# Designing a minibinder against the scorpion neurotoxin LmNaTx45.2

The target was LmNaTx45.2, a neurotoxin from the scorpion Lychas mucronatus with an LCN-type CS-alpha/beta domain. Its binding site consisted mostly of loops and was rich in aromatic side chains.

Target sequence: KNGFALDHYGKPWECNLFNVFGPYCNNQCTENKARKGYCCTFTCYCFDLPDDAKILEIGDSRKNYCD

Starting sequence of the helical, 87-residue binder: SLSLEEAEDAITALLRRIIANPGLDTRAEEARIASRASLEQIEEMLRLAIANYERAKREGMSPEHVRNLRRLVELTERILAIKRAAQ

Predicted starting complex, target first:
Amino acid sequence: KNGFALDHYGKPWECNLFNVFGPYCNNQCTENKARKGYCCTFTCYCFDLPDDAKILEIGDSRKNYCD
Amino acid sequence: SLSLEEAEDAITALLRRIIANPGLDTRAEEARIASRASLEQIEEMLRLAIANYERAKREGMSPEHVRNLRRLVELTERILAIKRAAQ
Repeated sequence: KNGFALDHYGKPWECNLFNVFGPYCNNQCTENKARKGYCCTFTCYCFDLPDDAKILEIGDSRKNYCD
Repeated sequence: SLSLEEAEDAITALLRRIIANPGLDTRAEEARIASRASLEQIEEMLRLAIANYERAKREGMSPEHVRNLRRLVELTERILAIKRAAQ
């Protein structure tokens, strides 16, 4: 599944828009068993997380525009 | 003076405020960032912002995300102009 993965405090990783495709979000995502990630509008978005991963529950509209 | 990361974060935070409040007068904060970041840092940030915007367009990312990246380019251009005028 895809989403804004949460750390052990239940918080997503914040990022800046100068590093959309830079290593920070990708590293956070892959360290948490995702395939890859990028900075989507101030927050790291991860692809192909495990089905049991904790993600930010924000409704479908914001999630859809990061895919 | 700011590190590159601190300057990136400051400009990103300003953009978040502009998105949340479209009537916000940003001139004072633009000048503050321009005074605290080096010319080289601002030029590098503009190059990165343009590359991200162009890639997001090329990859067909959502209109909202592409618009925010365009706004970042425009904001960074304004800050660069302020910096150059002060040199």

All target–binder structures were models, and the outcomes drawn from them were predictions rather than measurements. Each mutant was made from the best design so far, the incumbent, and compared with it.

## Around the target's tyrosines and phenylalanines

In R16K+H65E, binder Arg16 had formed a salt bridge with target Glu14 and touched Phe42, while binder His65 had rested against target Tyr38, Cys40 and Tyr65. The pair was predicted to improve binding and became the incumbent. Lys16 kept only the Phe42 contact, whereas Glu65 retained its neighbours and added a hydrogen bond to Tyr38. A carboxylate suits a tyrosine hydroxyl, which may explain the gain, although neither mutation was tested alone.

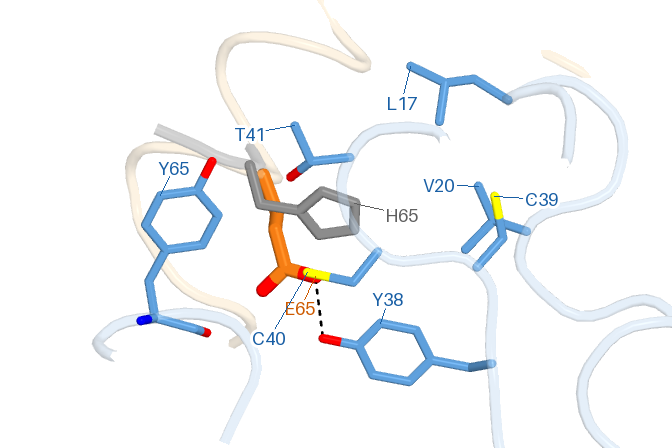
H65E beside target Tyr38, Cys40 and Tyr65, with the old side chain gray, the new one orange and target residues blue. Dashes in these pictures mark polar contacts in a single prediction; some don't hold up in repeat predictions, and the text doesn't count them.

E8M+M45A+N52M+S62P replaced three binder residues touching target Phe18, plus Ser62 beside target Tyr65. Glu8 had also hydrogen-bonded to target Asn19, and Asn52 to the backbone of target Leu17 and Phe18. The mutant was computed to be strongly unfavorable. No reliable binding arrangement emerged, perhaps because so much of the surface around Phe18 changed at once.

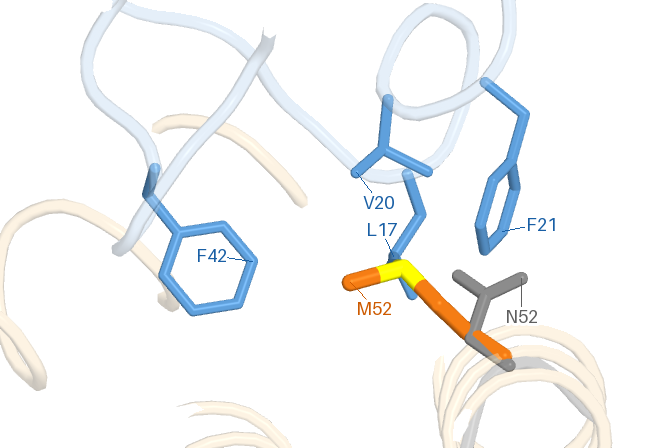
N52M near target Leu17, Val20, Phe21 and Phe42, with the parent binder superposed.

E8R+L69Y reversed the charge of binder Glu8, next to target Phe18 and Asn19, and enlarged Leu69, which had only grazed target Leu17 and Val20. It was predicted to impair binding. Tyr69 packed against both and reached target Phe21, but hydrogen bonds to target Asn16 and Asn19 disappeared. Those losses may have outweighed the added packing.

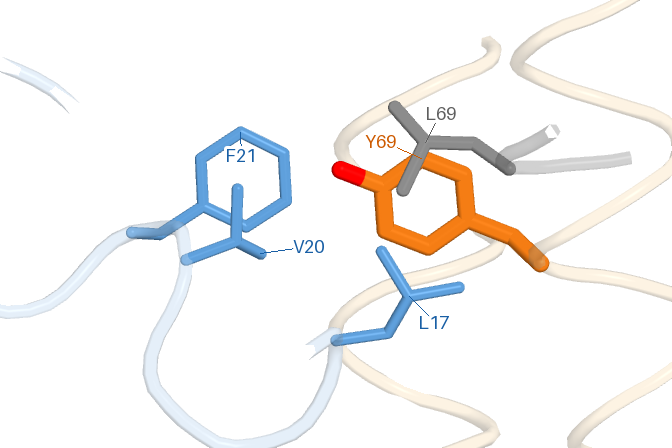
L69Y with target Leu17, Val20 and Phe21.

In S35A+E64L, binder Ser35 had made no consistent contact, and Glu64 had leaned on target Tyr65. Predicted binding was essentially unchanged, so the incumbent stayed. Leu64 touched target Thr41 as well as Tyr65, but binder Glu65 lost its hydrogen bond to target Tyr38, suggesting an even trade.

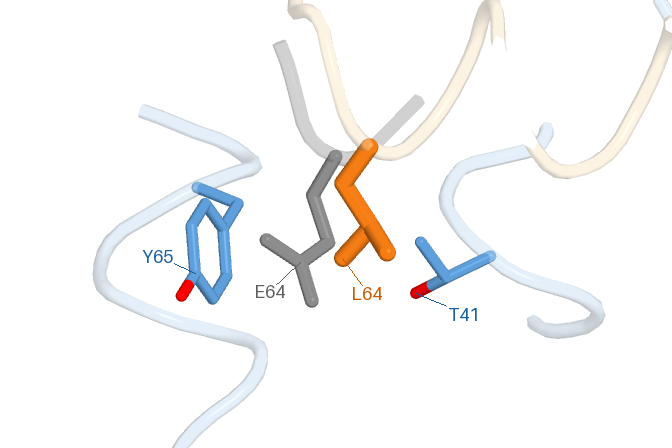
E64L with target Thr41 and Tyr65.

## Along the target's Leu17–Phe21 loop

R27M+N52M+M61A removed binder Asn52, which had bonded to this loop's backbone and touched Phe21, and Met61, which had contacted target Phe21 and Tyr38. Arg27 had no regular target partner. The combination was predicted to be tolerated, without benefit, and was not kept. Met52 lay along target Phe18 through Phe21, while Ala61 fell out of contact. The wider packing plausibly offset the lost interactions.

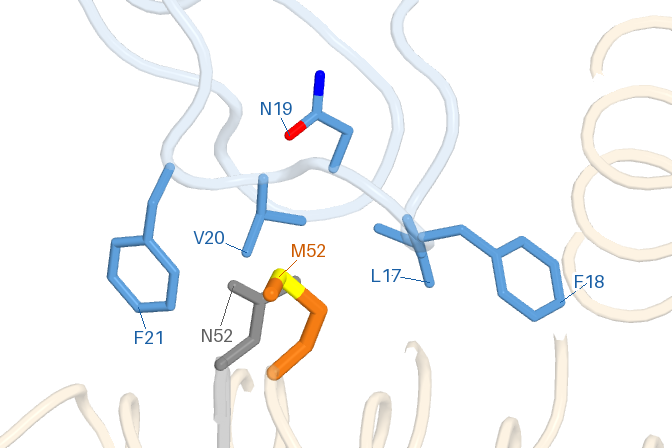
N52M along target Leu17 through Phe21.

A49M+R55F changed binder Ala49, against target Phe18, and Arg55, against target Phe21. Binding was predicted to be severely impaired, and the binder could not be placed with confidence. Methionine may have fitted poorly beside Phe18, or a rigid ring may have been a poor substitute for flexible, charged arginine.

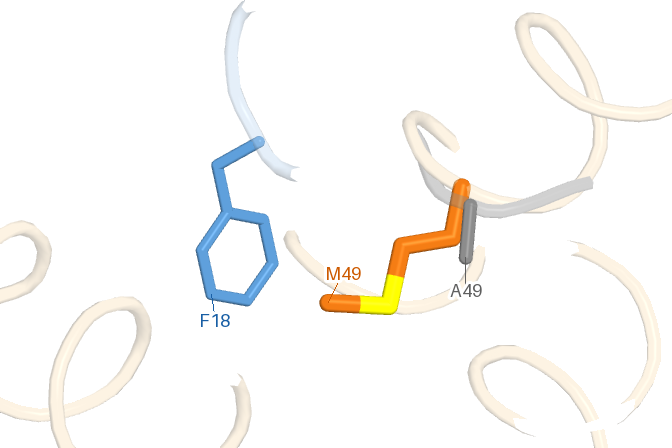
A49M beside target Phe18, with the parent binder superposed.

For I50T+S62K+L72I, binder Ser62 had touched target Tyr65, Leu72 had touched target Leu17 and Phe18, and Ile50 had no lasting contact. The mutant was computed to be probably unfavorable and was dropped. Lys62 and Ile72 kept the same partners, but a hydrogen bond to the Leu17 backbone and packing against target Tyr38 were lost. The cause remained uncertain.

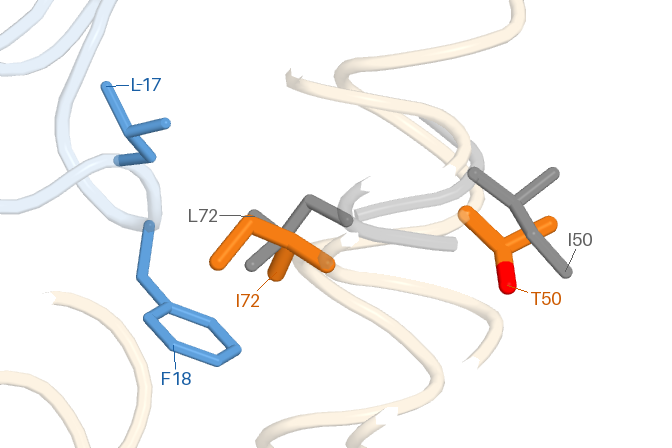
L72I and I50T, shown with target Leu17 and Phe18.

## Binder helix 1 and the interface margins

E8S+D9H+I19W+M45I altered binder Glu8 and Met45 on target Phe18, Asp9 bonded to target Asn16, and Ile19 on target Phe42. Its computed effect was neutral, and it was not adopted. The binder shifted: Trp19 reached target Phe4, Thr41, Ile58, Arg62 and Tyr65, and His9 bonded to target Glu14, while several Phe18 contacts faded. One patch had apparently been exchanged for another.

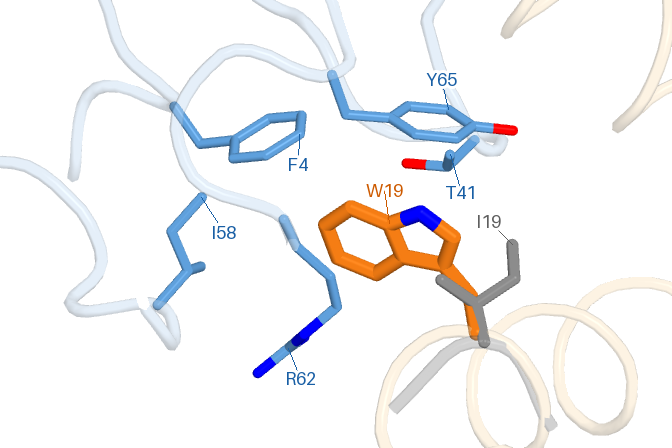
I19W among target Phe4, Thr41, Ile58, Arg62 and Tyr65, with the parent binder superposed.

G23E+Q41L+S62K+L72I revisited binder Ser62, on target Tyr65, and Leu72, on target Leu17 and Phe18. Gly23 and Gln41 had lacked consistent contacts. This mutant was predicted to be advantageous and became the incumbent. Lys62 bonded to the Tyr65 backbone, and binder Leu48, Asn52 and Leu69 gained packing against target Phe18, Val20 and Leu17, respectively. A closer fit may have helped. However, it differed from I50T+S62K+L72I only at positions without stable target contacts, so direct interactions did not explain the contrast.

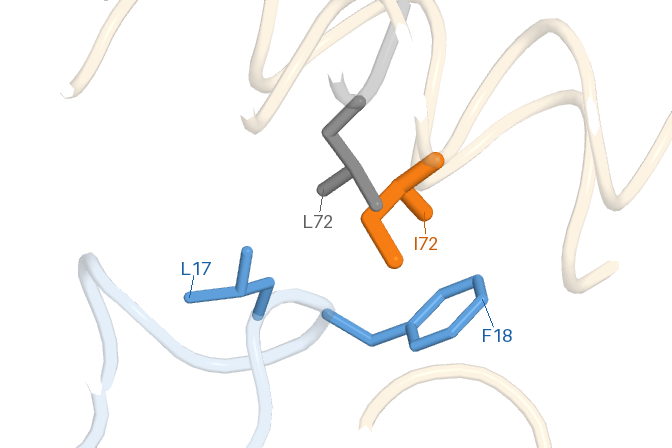
L72I beside target Leu17 and Phe18.

In E8M+L15A+E64L, binder Glu8 had touched target Phe18 and bonded to Asn16 and Asn19, Leu15 had met target Phe42, and Glu64 had brushed target Tyr65. The set was predicted to be highly damaging and gave no dependable complex. Since E64L had been tolerated earlier, the likelier causes were the lost Glu8 bonds or a gap left by Ala15.

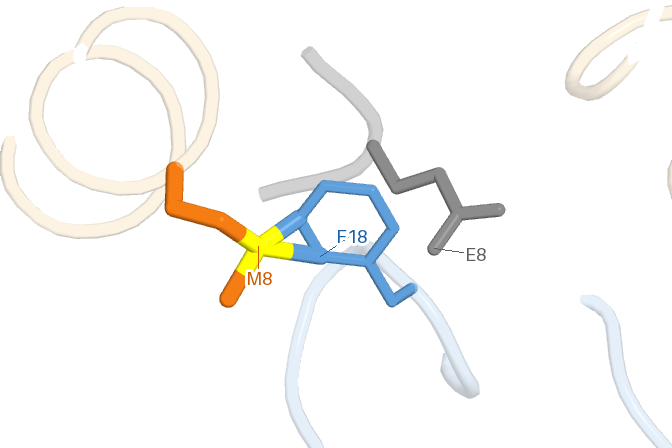
E8M near target Phe18, with the parent binder superposed.

E8Y+T12Y+K16I+M45F again replaced binder Glu8 and Met45 around target Phe18. Thr12 had touched target Asn16 and Phe42 and bonded to the Leu17 backbone, while Lys16, on Phe42, had a salt bridge to target Glu14 in this incumbent. The computed result was very unfavorable, with no well-defined placement. Three new rings may have crowded the site while displacing polar interactions.

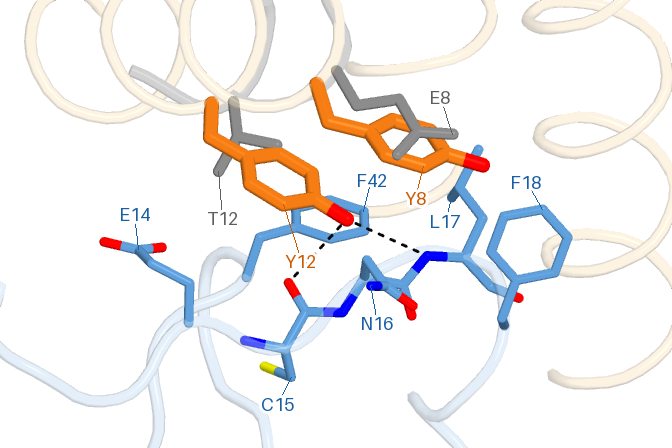
T12Y and E8Y near target Glu14 through Phe18 and Phe42, with the parent binder superposed.

## Binder helix 3 and its neighbours

D9N+A49L+N52F changed binder Asp9, bonded to target Asn16, and Ala49, on target Phe18. Asn52 had bonded to the Phe18 backbone and touched target Val20 and Phe21. The mutant was predicted to improve binding slightly and took over as incumbent. Leu49 stayed against Phe18, Phe52 contacted Phe18 and Phe21, and Asn9 scarcely reached Asn16. Nonpolar packing may have narrowly repaid the loss of several hydrogen bonds. Leucine's fit also suggested that size at position 49 alone did not explain A49M+R55F.

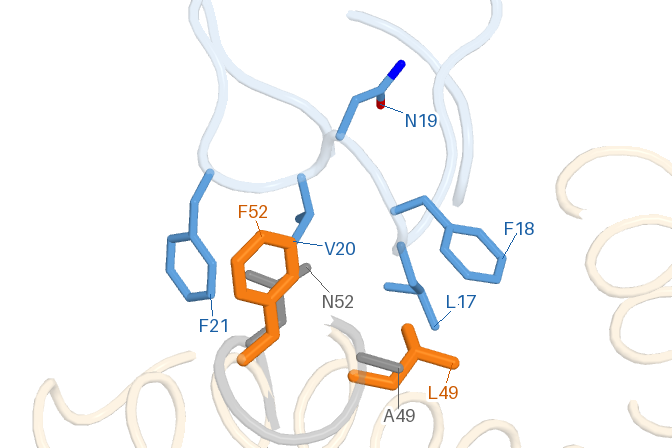
N52F and A49L along target Leu17 through Phe21.

In N9F+R55I+E64Y, binder Asn9 had grazed target Asn16, Arg55 had rested on target Phe21, and Glu64 had met target Tyr65 through packing and a backbone hydrogen bond. These mutations were predicted to impair binding greatly, leaving no trustworthy contacts to inspect. As with A49M+R55F, losing Arg55 was a possible cause, though never isolated.

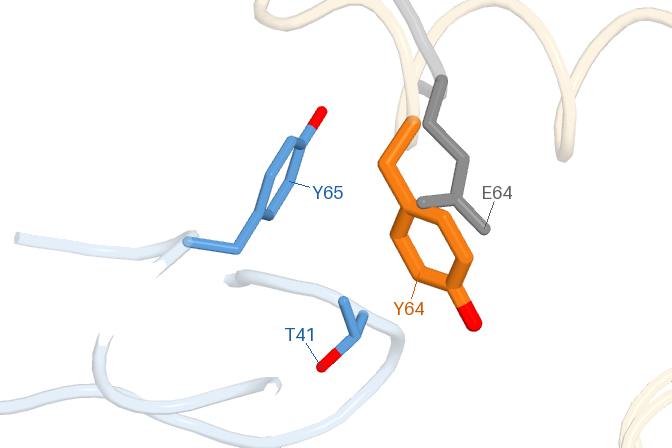
E64Y with target Thr41 and Tyr65.

K16F+F52Q replaced binder Lys16, on target Phe42, and Phe52, on target Phe18 and Phe21. The pair was computed to be far less favorable, and its docking was uncertain. Glutamine gave up aromatic packing, but polar asparagine had served there before, so a hydrophobic residue at position 16 may have contributed too.

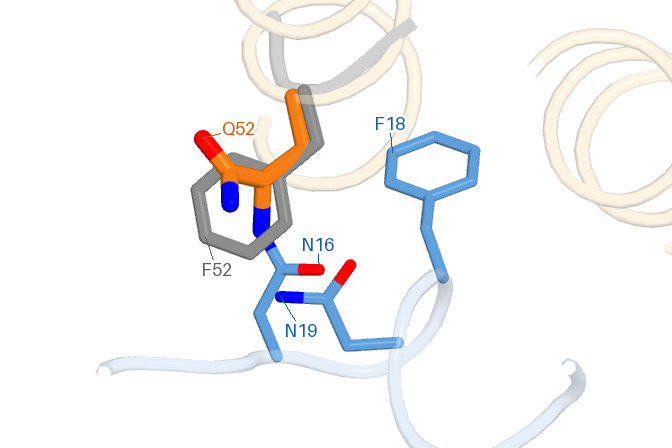
F52Q near target Asn16, Phe18 and Asn19, with the parent binder superposed.

## The whole interface

The best design carried D9N+R16K+G23E+Q41L+A49L+N52F+S62K+H65E+L72I. It was predicted to bind far better than the starting design, with moderate confidence in the modelled interface.

Final sequence: SLSLEEAENAITALLKRIIANPELDTRAEEARIASRASLELIEEMLRLLIAFYERAKREGMKPEEVRNLRRIVELTERILAIKRAAQ

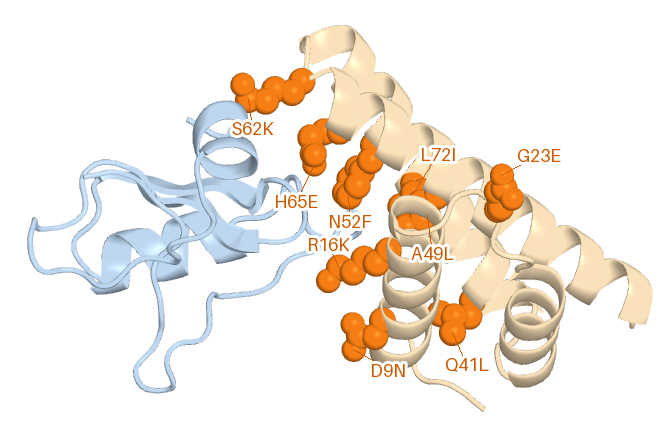
The final complex, with the target pale blue, the binder pale orange and side chains differing from the start as orange spheres.

The predictions favored a largely nonpolar cradle for target Phe18, formed by binder Ile11, Met45, Leu49, Phe52 and Ile72, with Glu8 alongside. Binder Leu69 and Ile72 covered target Leu17, while Phe52, Arg55 and Met61 met target Phe21. Target Phe42 was served by compact Thr12, aliphatic Leu15 and Ile19, and long, basic Lys16. Binder Lys62 and Glu64 held target Tyr65 through packing and hydrogen bonds involving the backbone.

The models argued against hydrophobic replacements at binder positions 8, 16 and 55, each of which appeared repeatedly in mutants with large predicted losses, although always with other mutations. Shrinking Leu15 or enlarging Thr12 was suspect on thinner evidence. Extra contacts from large rings at positions 19 and 69 brought no predicted gain in mutants that also gave up existing interactions.